The target is a DUF2845 domain-containing protein from Mucilaginibacter.

Target sequence: MKKYFFSTLMLLLVMASVASAQTKIDKYCQVLVGNNNYTLYLKKSSAKISFGDRKELFAPKDTTIFQQLKKVNSLTTETDVLNYMSQLGWSVVNIHAITNKWEVIYFKKEFDRSEFAQ

Starting minibinder sequence: FLEELRSMLENVESEDDIEAAFDMVVNTEKTTVDRILASGAPNAEDLADAVYDIANRLLDFLIRFAMEFQRLAEEEGEEGAARRMRERFRRLQ

Predicted complex (target, then binder):
Amino acid sequence: MKKYFFSTLMLLLVMASVASAQTKIDKYCQVLVGNNNYTLYLKKSSAKISFGDRKELFAPKDTTIFQQLKKVNSLTTETDVLNYMSQLGWSVVNIHAITNKWEVIYFKKEFDRSEFAQ
Amino acid sequence: FLEELRSMLENVESEDDIEAAFDMVVNTEKTTVDRILASGAPNAEDLADAVYDIANRLLDFLIRFAMEFQRLAEEEGEEGAARRMRERFRRLQ
Repeated sequence: MKKYFFSTLMLLLVMASVASAQTKIDKYCQVLVGNNNYTLYLKKSSAKISFGDRKELFAPKDTTIFQQLKKVNSLTTETDVLNYMSQLGWSVVNIHAITNKWEVIYFKKEFDRSEFAQ
Repeated sequence: FLEELRSMLENVESEDDIEAAFDMVVNTEKTTVDRILASGAPNAEDLADAVYDIANRLLDFLIRFAMEFQRLAEEEGEEGAARRMRERFRRLQ
């Protein structure tokens, strides 16, 4: 009697966990960061975020997320870019050095699928 | 502007030329957006958004161009990579 009760409870917990995972989706964005090593004392950074070319692939129902994320473009250091994106719940996926000055940082964040039109 | 970018990539010789192309796109986008927003034109924000999106498409191309240059430079050296990238870019046009 207790044995079947615990087994049934564990199965229900597993099924609930699986169902919850199926409602989540990862979304990605890209931030191009320009760093100038010649100005370490007065570091000037150029940052520019991109959500991809195909707008239907990144179509949040709440479009204010774009203005919120585009504020990263005004930040002057790579560390500020990383911390600002982290504050908004985005994690670094990869950093590619493109030139001595330019690098690209890929971020991801987990969303509920219901937050996106697709 | 696009003619200048095209000329830079047709004549690429080193990673420094690619860096200059990034600088030019980023600076041109910022200057163009600032001019549009200062103009007071109807739909200035929509026009600025279009410029922003065009710049992103150009930068995405430059990222791929730079990554391929780096890959070729590891195999054939910087001069060899530059020759191969100049030829590939001309074929894409």

All structures and binding effects described here are computed predictions, not measurements.

The first mutant is R57E/A66R, in the binder's third helix, where R57 forms a salt bridge with target D53 and A66 grazes target I98. It shows greatly reduced predicted binding and is dropped. It has no reliable placement on the target, so we can only infer that glutamate repels target D53, or that arginine crowds target I98.

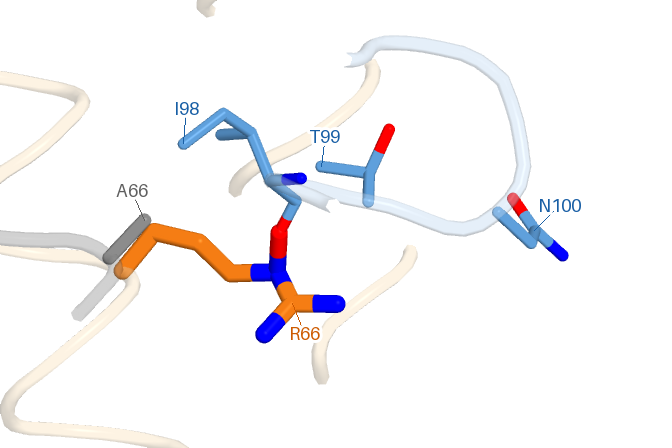
A66R beside target I98, T99 and N100, with the old side chain gray, the new one orange and target residues blue. The close-ups each come from a single predicted structure, whose polar contacts are dashed; a bond that most other predictions lack is treated as absent in the text.

In K30D/L59R, binder K30, in the second helix, starts out brushing target S46, while binder L59, in the third, rests against target L32 and K48. Built from the starting sequence, this mutant is predicted to be the stronger binder and becomes the working design. D30 forms a salt bridge with target K48, and R59 keeps both of leucine's partners. Trading a positive charge for a negative one near that lysine plausibly helps, although neither substitution is tested alone.

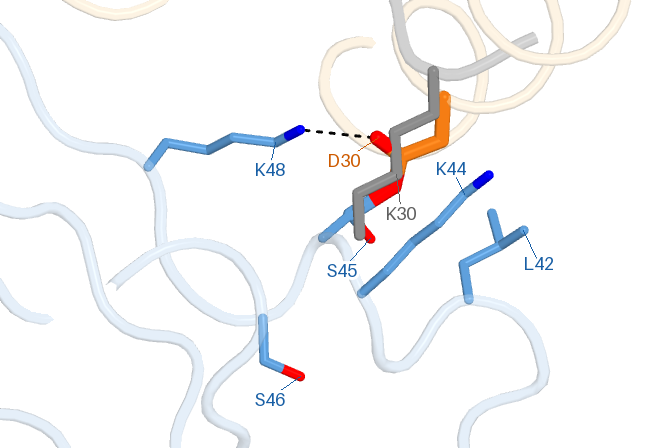
K30D near target K44, S45, S46 and K48.

E19Q/E29D alters two second-helix glutamates. E19 hydrogen-bonds to target T99 and the backbone of N100 and K101 in the same loop, and E29 has a salt bridge with target K48. The model estimates that the pair diminishes binding, so it is discarded. Q19 loses the bond to target N100, while D29 keeps the salt bridge without the packing. Either the lost charge or the shorter reach could be responsible.

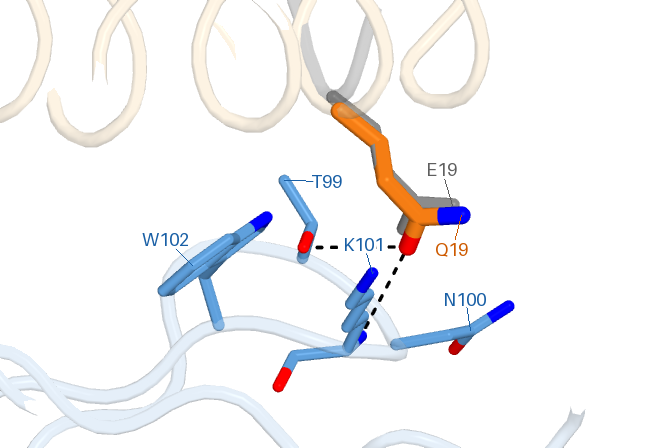
E19Q beside target T99, N100, K101 and W102.

E29K/R59K replaces two binder residues that lie against target K48, with R59 also reaching target L32. The mutant shows sharply reduced binding in the prediction, and the working design stands. No dependable complex emerges. A likely cause is that K29 turns attraction to target K48 into repulsion, though K59 may contribute.

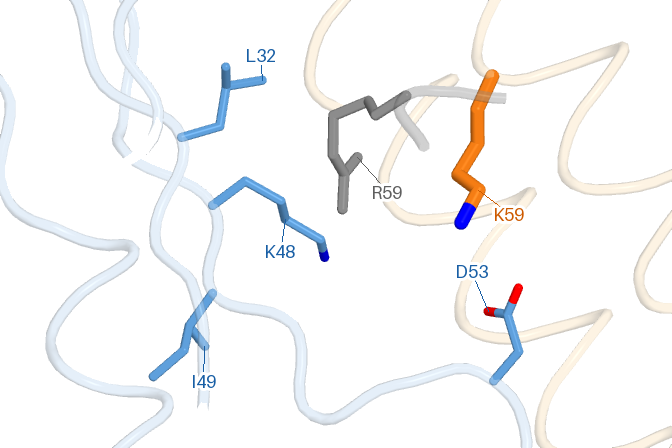
R59K near target L32, K48, I49 and D53.

V26F/Q70I spans both contacting helices. Binder V26 leans on target W102, and binder Q70 hydrogen-bonds to target H96 and the backbone of target A97 and I98. Against the working design, this is predicted to be much the weaker binder, and it is set aside. F26 adds contacts with target L32 and K48, but I70 retains only packing against target I98, and binder E19 loses its hold on target T99. Extra hydrophobic contact apparently cannot repay the missing hydrogen bonds, and the ring may also shift the helix.

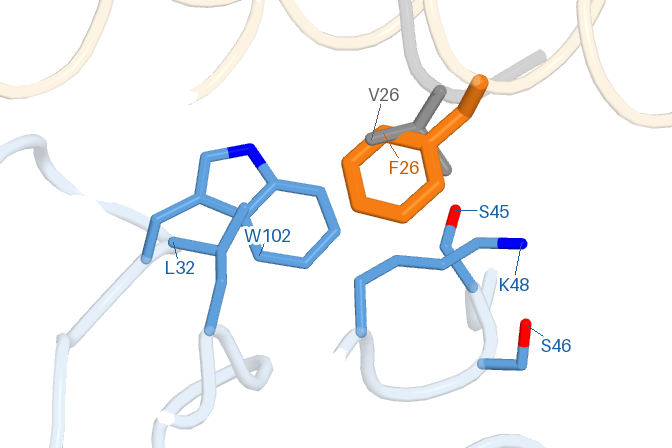
V26F among target L32, K48 and W102.

E29L/D53E changes two salt-bridging residues: binder E29 pairs with target K48, and the binder's own D53 with target K55. The model estimates that binding is greatly diminished, so neither substitution is kept. It cannot place this mutant with confidence. Leucine's inability to pair with lysine is a plausible cause, but the longer acid at binder position 53 may also fit poorly.

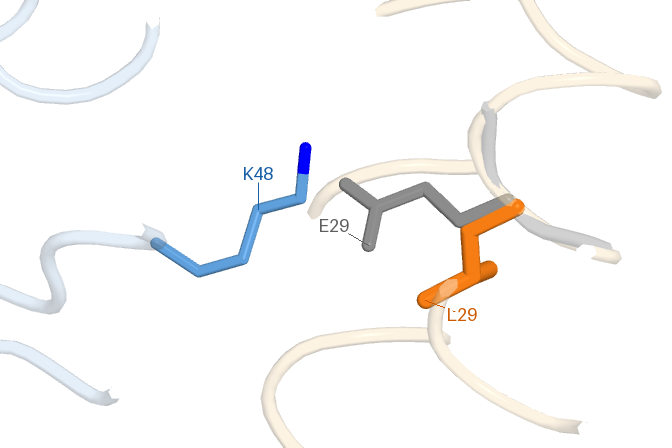
E29L beside target K48.

V26L/Y52E changes the valine against target W102 and a third-helix tyrosine that hydrogen-bonds to target N73 and the backbone of target I49. The mutant shows far lower predicted binding and is not retained. L26 touches target K48 and W102, and E52 gains a salt bridge with target K70. However, binder D23 and N56 lose their hydrogen bonds to target W102 and S50, respectively, suggesting that the added bulk or the new charge pulls the interface out of alignment.

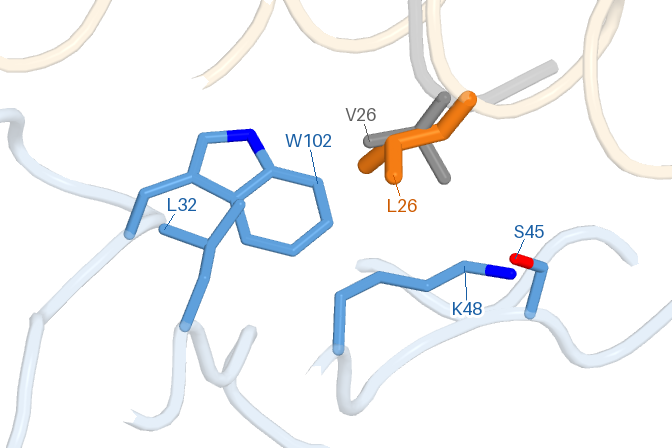
V26L near target L32, S45, K48 and W102.

Next comes E15D/D30Q, in the second helix. E15 contacts target T99 and the backbone of target N100, while D30 pairs with target K48. Built from the working design, the mutant is computed to bind far more weakly and is dropped. D15 preserves its contacts, but Q30 offers only hydrogen bonds to target S46 and K48, and binder E29 also loses its salt bridge. Leaving that lysine without a charged partner may explain the decline, though E15D cannot be cleared.

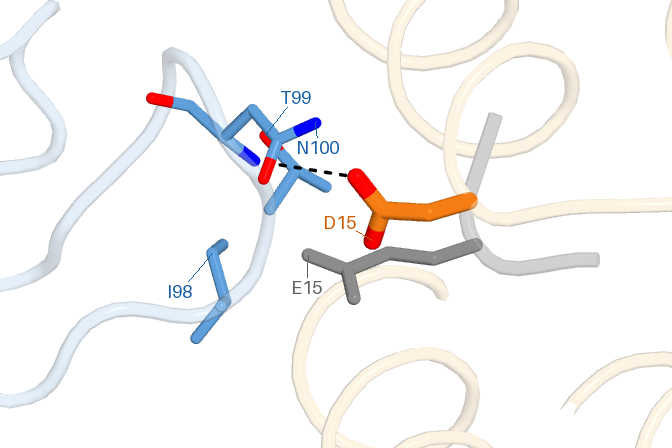
E15D beside target I98, T99 and N100.

E19Q/R59I alters the glutamate holding the target's T99–K101 loop and the arginine lying on target L32 and K48. The model estimates a steep fall in binding, leaving the working design as it is. There is no trustworthy bound structure to inspect. Both mutants containing E19Q fare worse, hinting that the charge matters, but branched isoleucine could also be a poor fit.

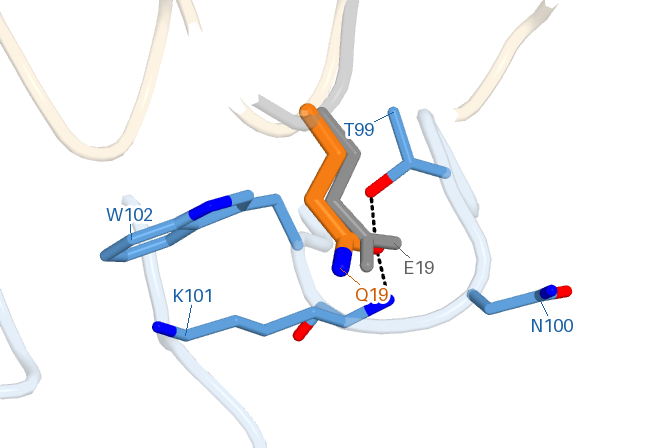
E19Q with target residues T99 through W102.

F22M/Y52L replaces two aromatic residues. Binder F22, in the second helix, sits against target L32, I98 and W102, and binder Y52 bonds to target I49 and N73. The mutant shows improved predicted binding, and both substitutions join the working design. M22 keeps target L32 and W102, while L52 has no persistent partner. Contacts are only lost, so they do not explain the gain, but the tyrosine's hydrogen bonds appear dispensable here.

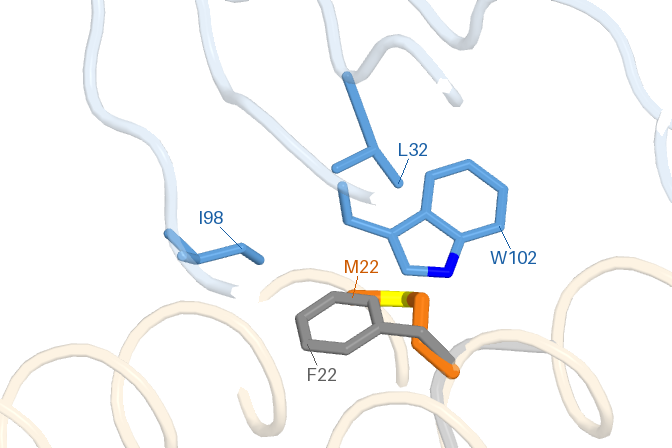
F22M among target L32, I98 and W102.

In D23Y/E29D, the original D23, in the second helix, forms a salt bridge with target K101 and a hydrogen bond with target W102, while E29 pairs with target K48. Made from the updated working design, this is by far the weaker binder in the model, and it is rejected. Its position on the target is uncertain. Tyrosine probably sacrifices the charge pairing while adding bulk, and the shortened acid may compound the loss.

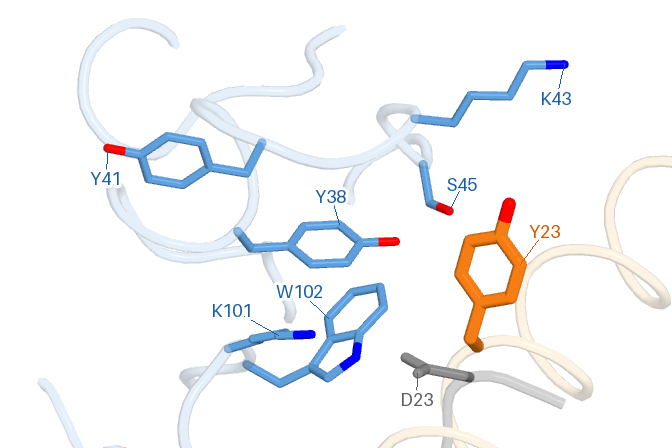
D23Y near target Y38, Y41, K101 and W102.

E19P/N56L changes the loop-binding glutamate and a third-helix asparagine that hydrogen-bonds to target S50. The model estimates severely diminished binding, so both originals stay. No convincing bound arrangement is found. Neither new side chain can make the old hydrogen bonds, and proline may also distort the second helix.

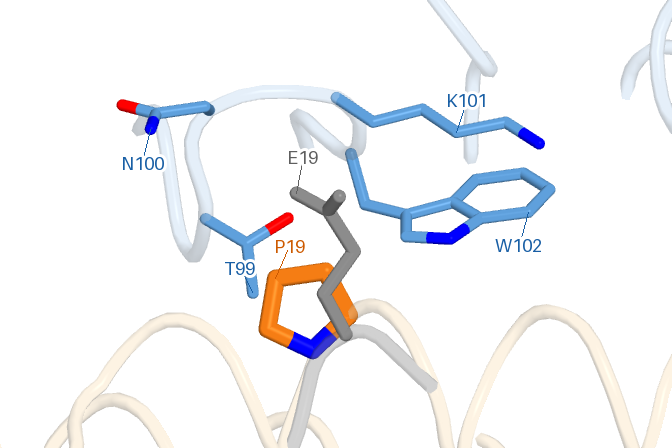
E19P, overlaid on the working design's pose, beside target T99 through W102.

In N27I/I63L, binder N27 begins against target Y41, and binder I63, in the third helix, nestles among target L32, I98 and V104. The mutant shows heavily reduced predicted binding and is discarded. I27 finds no lasting contact, and L63 loses target L32. This hydrophobic patch may prefer isoleucine's shape, although removing the polar side chain at binder position 27 could matter as much.

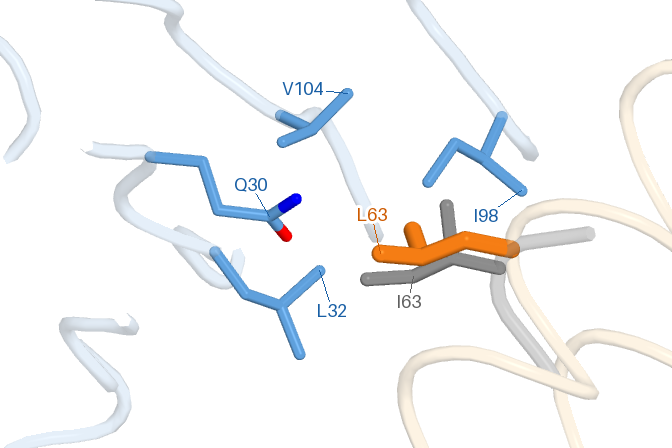
I63L among target Q30, L32, I98 and V104.

E19H/R59Q returns to the glutamate on the target's T99–K101 loop and to the arginine, which now rests on target K48 alone. Compared with the working design, it is expected to be a much weaker binder and is not kept. The modelled complex is too uncertain to read. Histidine probably cannot reproduce the carboxylate's hold on the loop, though glutamine's effect cannot be separated out.

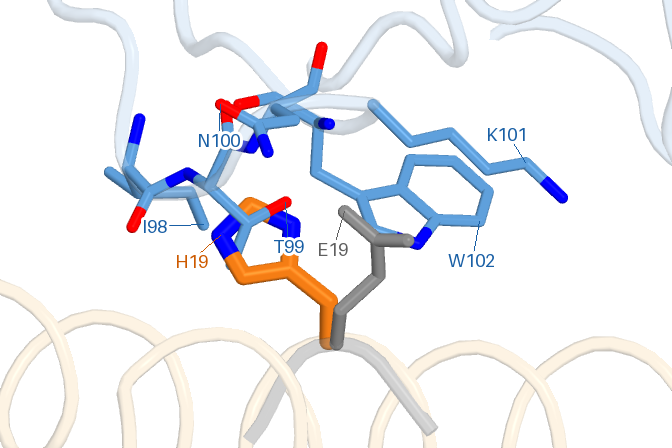
E19H, overlaid on the working design's pose, near target I98 through W102.

E19K/A66M alters that same glutamate and a third-helix alanine now lying against target I98. The model estimates that the pair cuts binding drastically, and the working design is unchanged. With no credible placement to examine, we can only suspect that K19 repels target K101, or that M66 is too large for its space, as arginine may be in the first mutant.

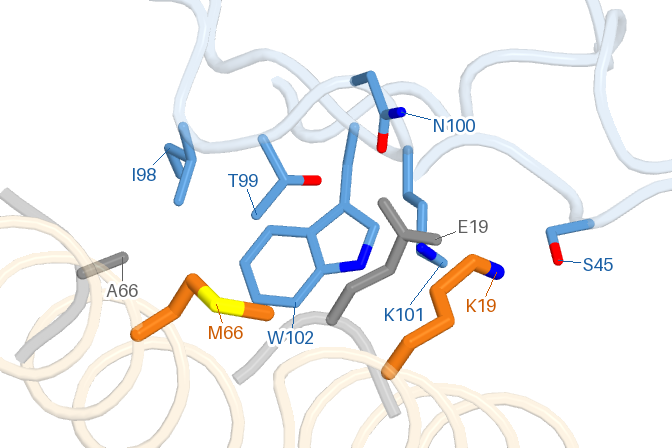
E19K and A66M with target S45 and I98 through W102.

R57P/F69Y lies in the third helix, where R57 now only skims target D53 and F69 has no regular target partner. The mutant shows improved predicted binding and becomes the working design. Neither new residue holds a contact with the target. Elsewhere, binder N27 gains a hydrogen bond to target S45 and binder D30 bonds to target S46, while binder E29 loses its salt bridge. Proline might adjust the helix and reseat the binder, but direct contacts do not explain the gain, and neither substitution is isolated.

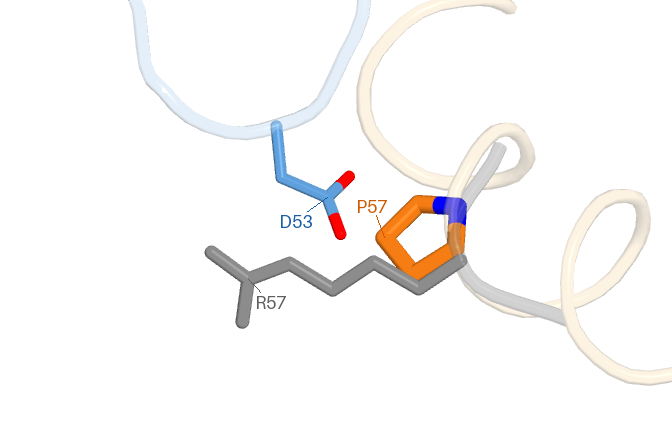
R57P near target D53.

The best design overall is K30D/L59R/F22M/Y52L/R57P/F69Y. It is predicted to bind far better than the starting design, and its modelled interface is confident.

Final sequence: FLEELRSMLENVESEDDIEAAMDMVVNTEDTTVDRILASGAPNAEDLADAVLDIANPLRDFLIRFAMEYQRLAEEEGEEGAARRMRERFRRLQ

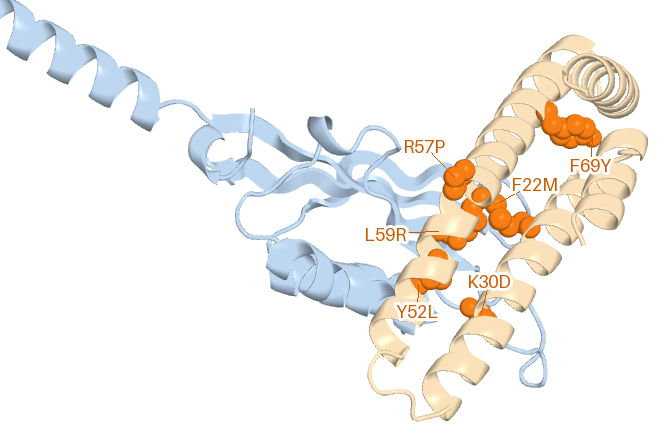
The whole final complex, with the target pale blue, the binder pale orange and side chains that differ from the start as orange spheres.

For this target, the predictions favor moderately sized hydrophobic side chains over its L32, I98, W102 and V104 surface, supplied by binder M22, V26, I63, A66 and M67. Around these they favor acids: binder E19 and D23 at the target's T99–W102 stretch, with binder E15 alongside, and binder E29 and D30 at target K48, against which binder L52 and R59 also lie. Neutral polar side chains complete the interface, with binder N27 hydrogen-bonding to target S45, binder N56 to target S50, and binder Q70 to target H96–I98.

Because every substitution comes paired with another, advice on single positions remains an inference. The predictions disfavor removing or reversing the negative charge at binder positions 19, 23, 29 and 30, shortening E29, enlarging V26 or A66, reshaping I63, and making N27, N56 or Q70 hydrophobic. They leave more freedom at binder positions 52 and 57, where leucine and proline are accommodated, although the mutants placing glutamate at either fare much worse.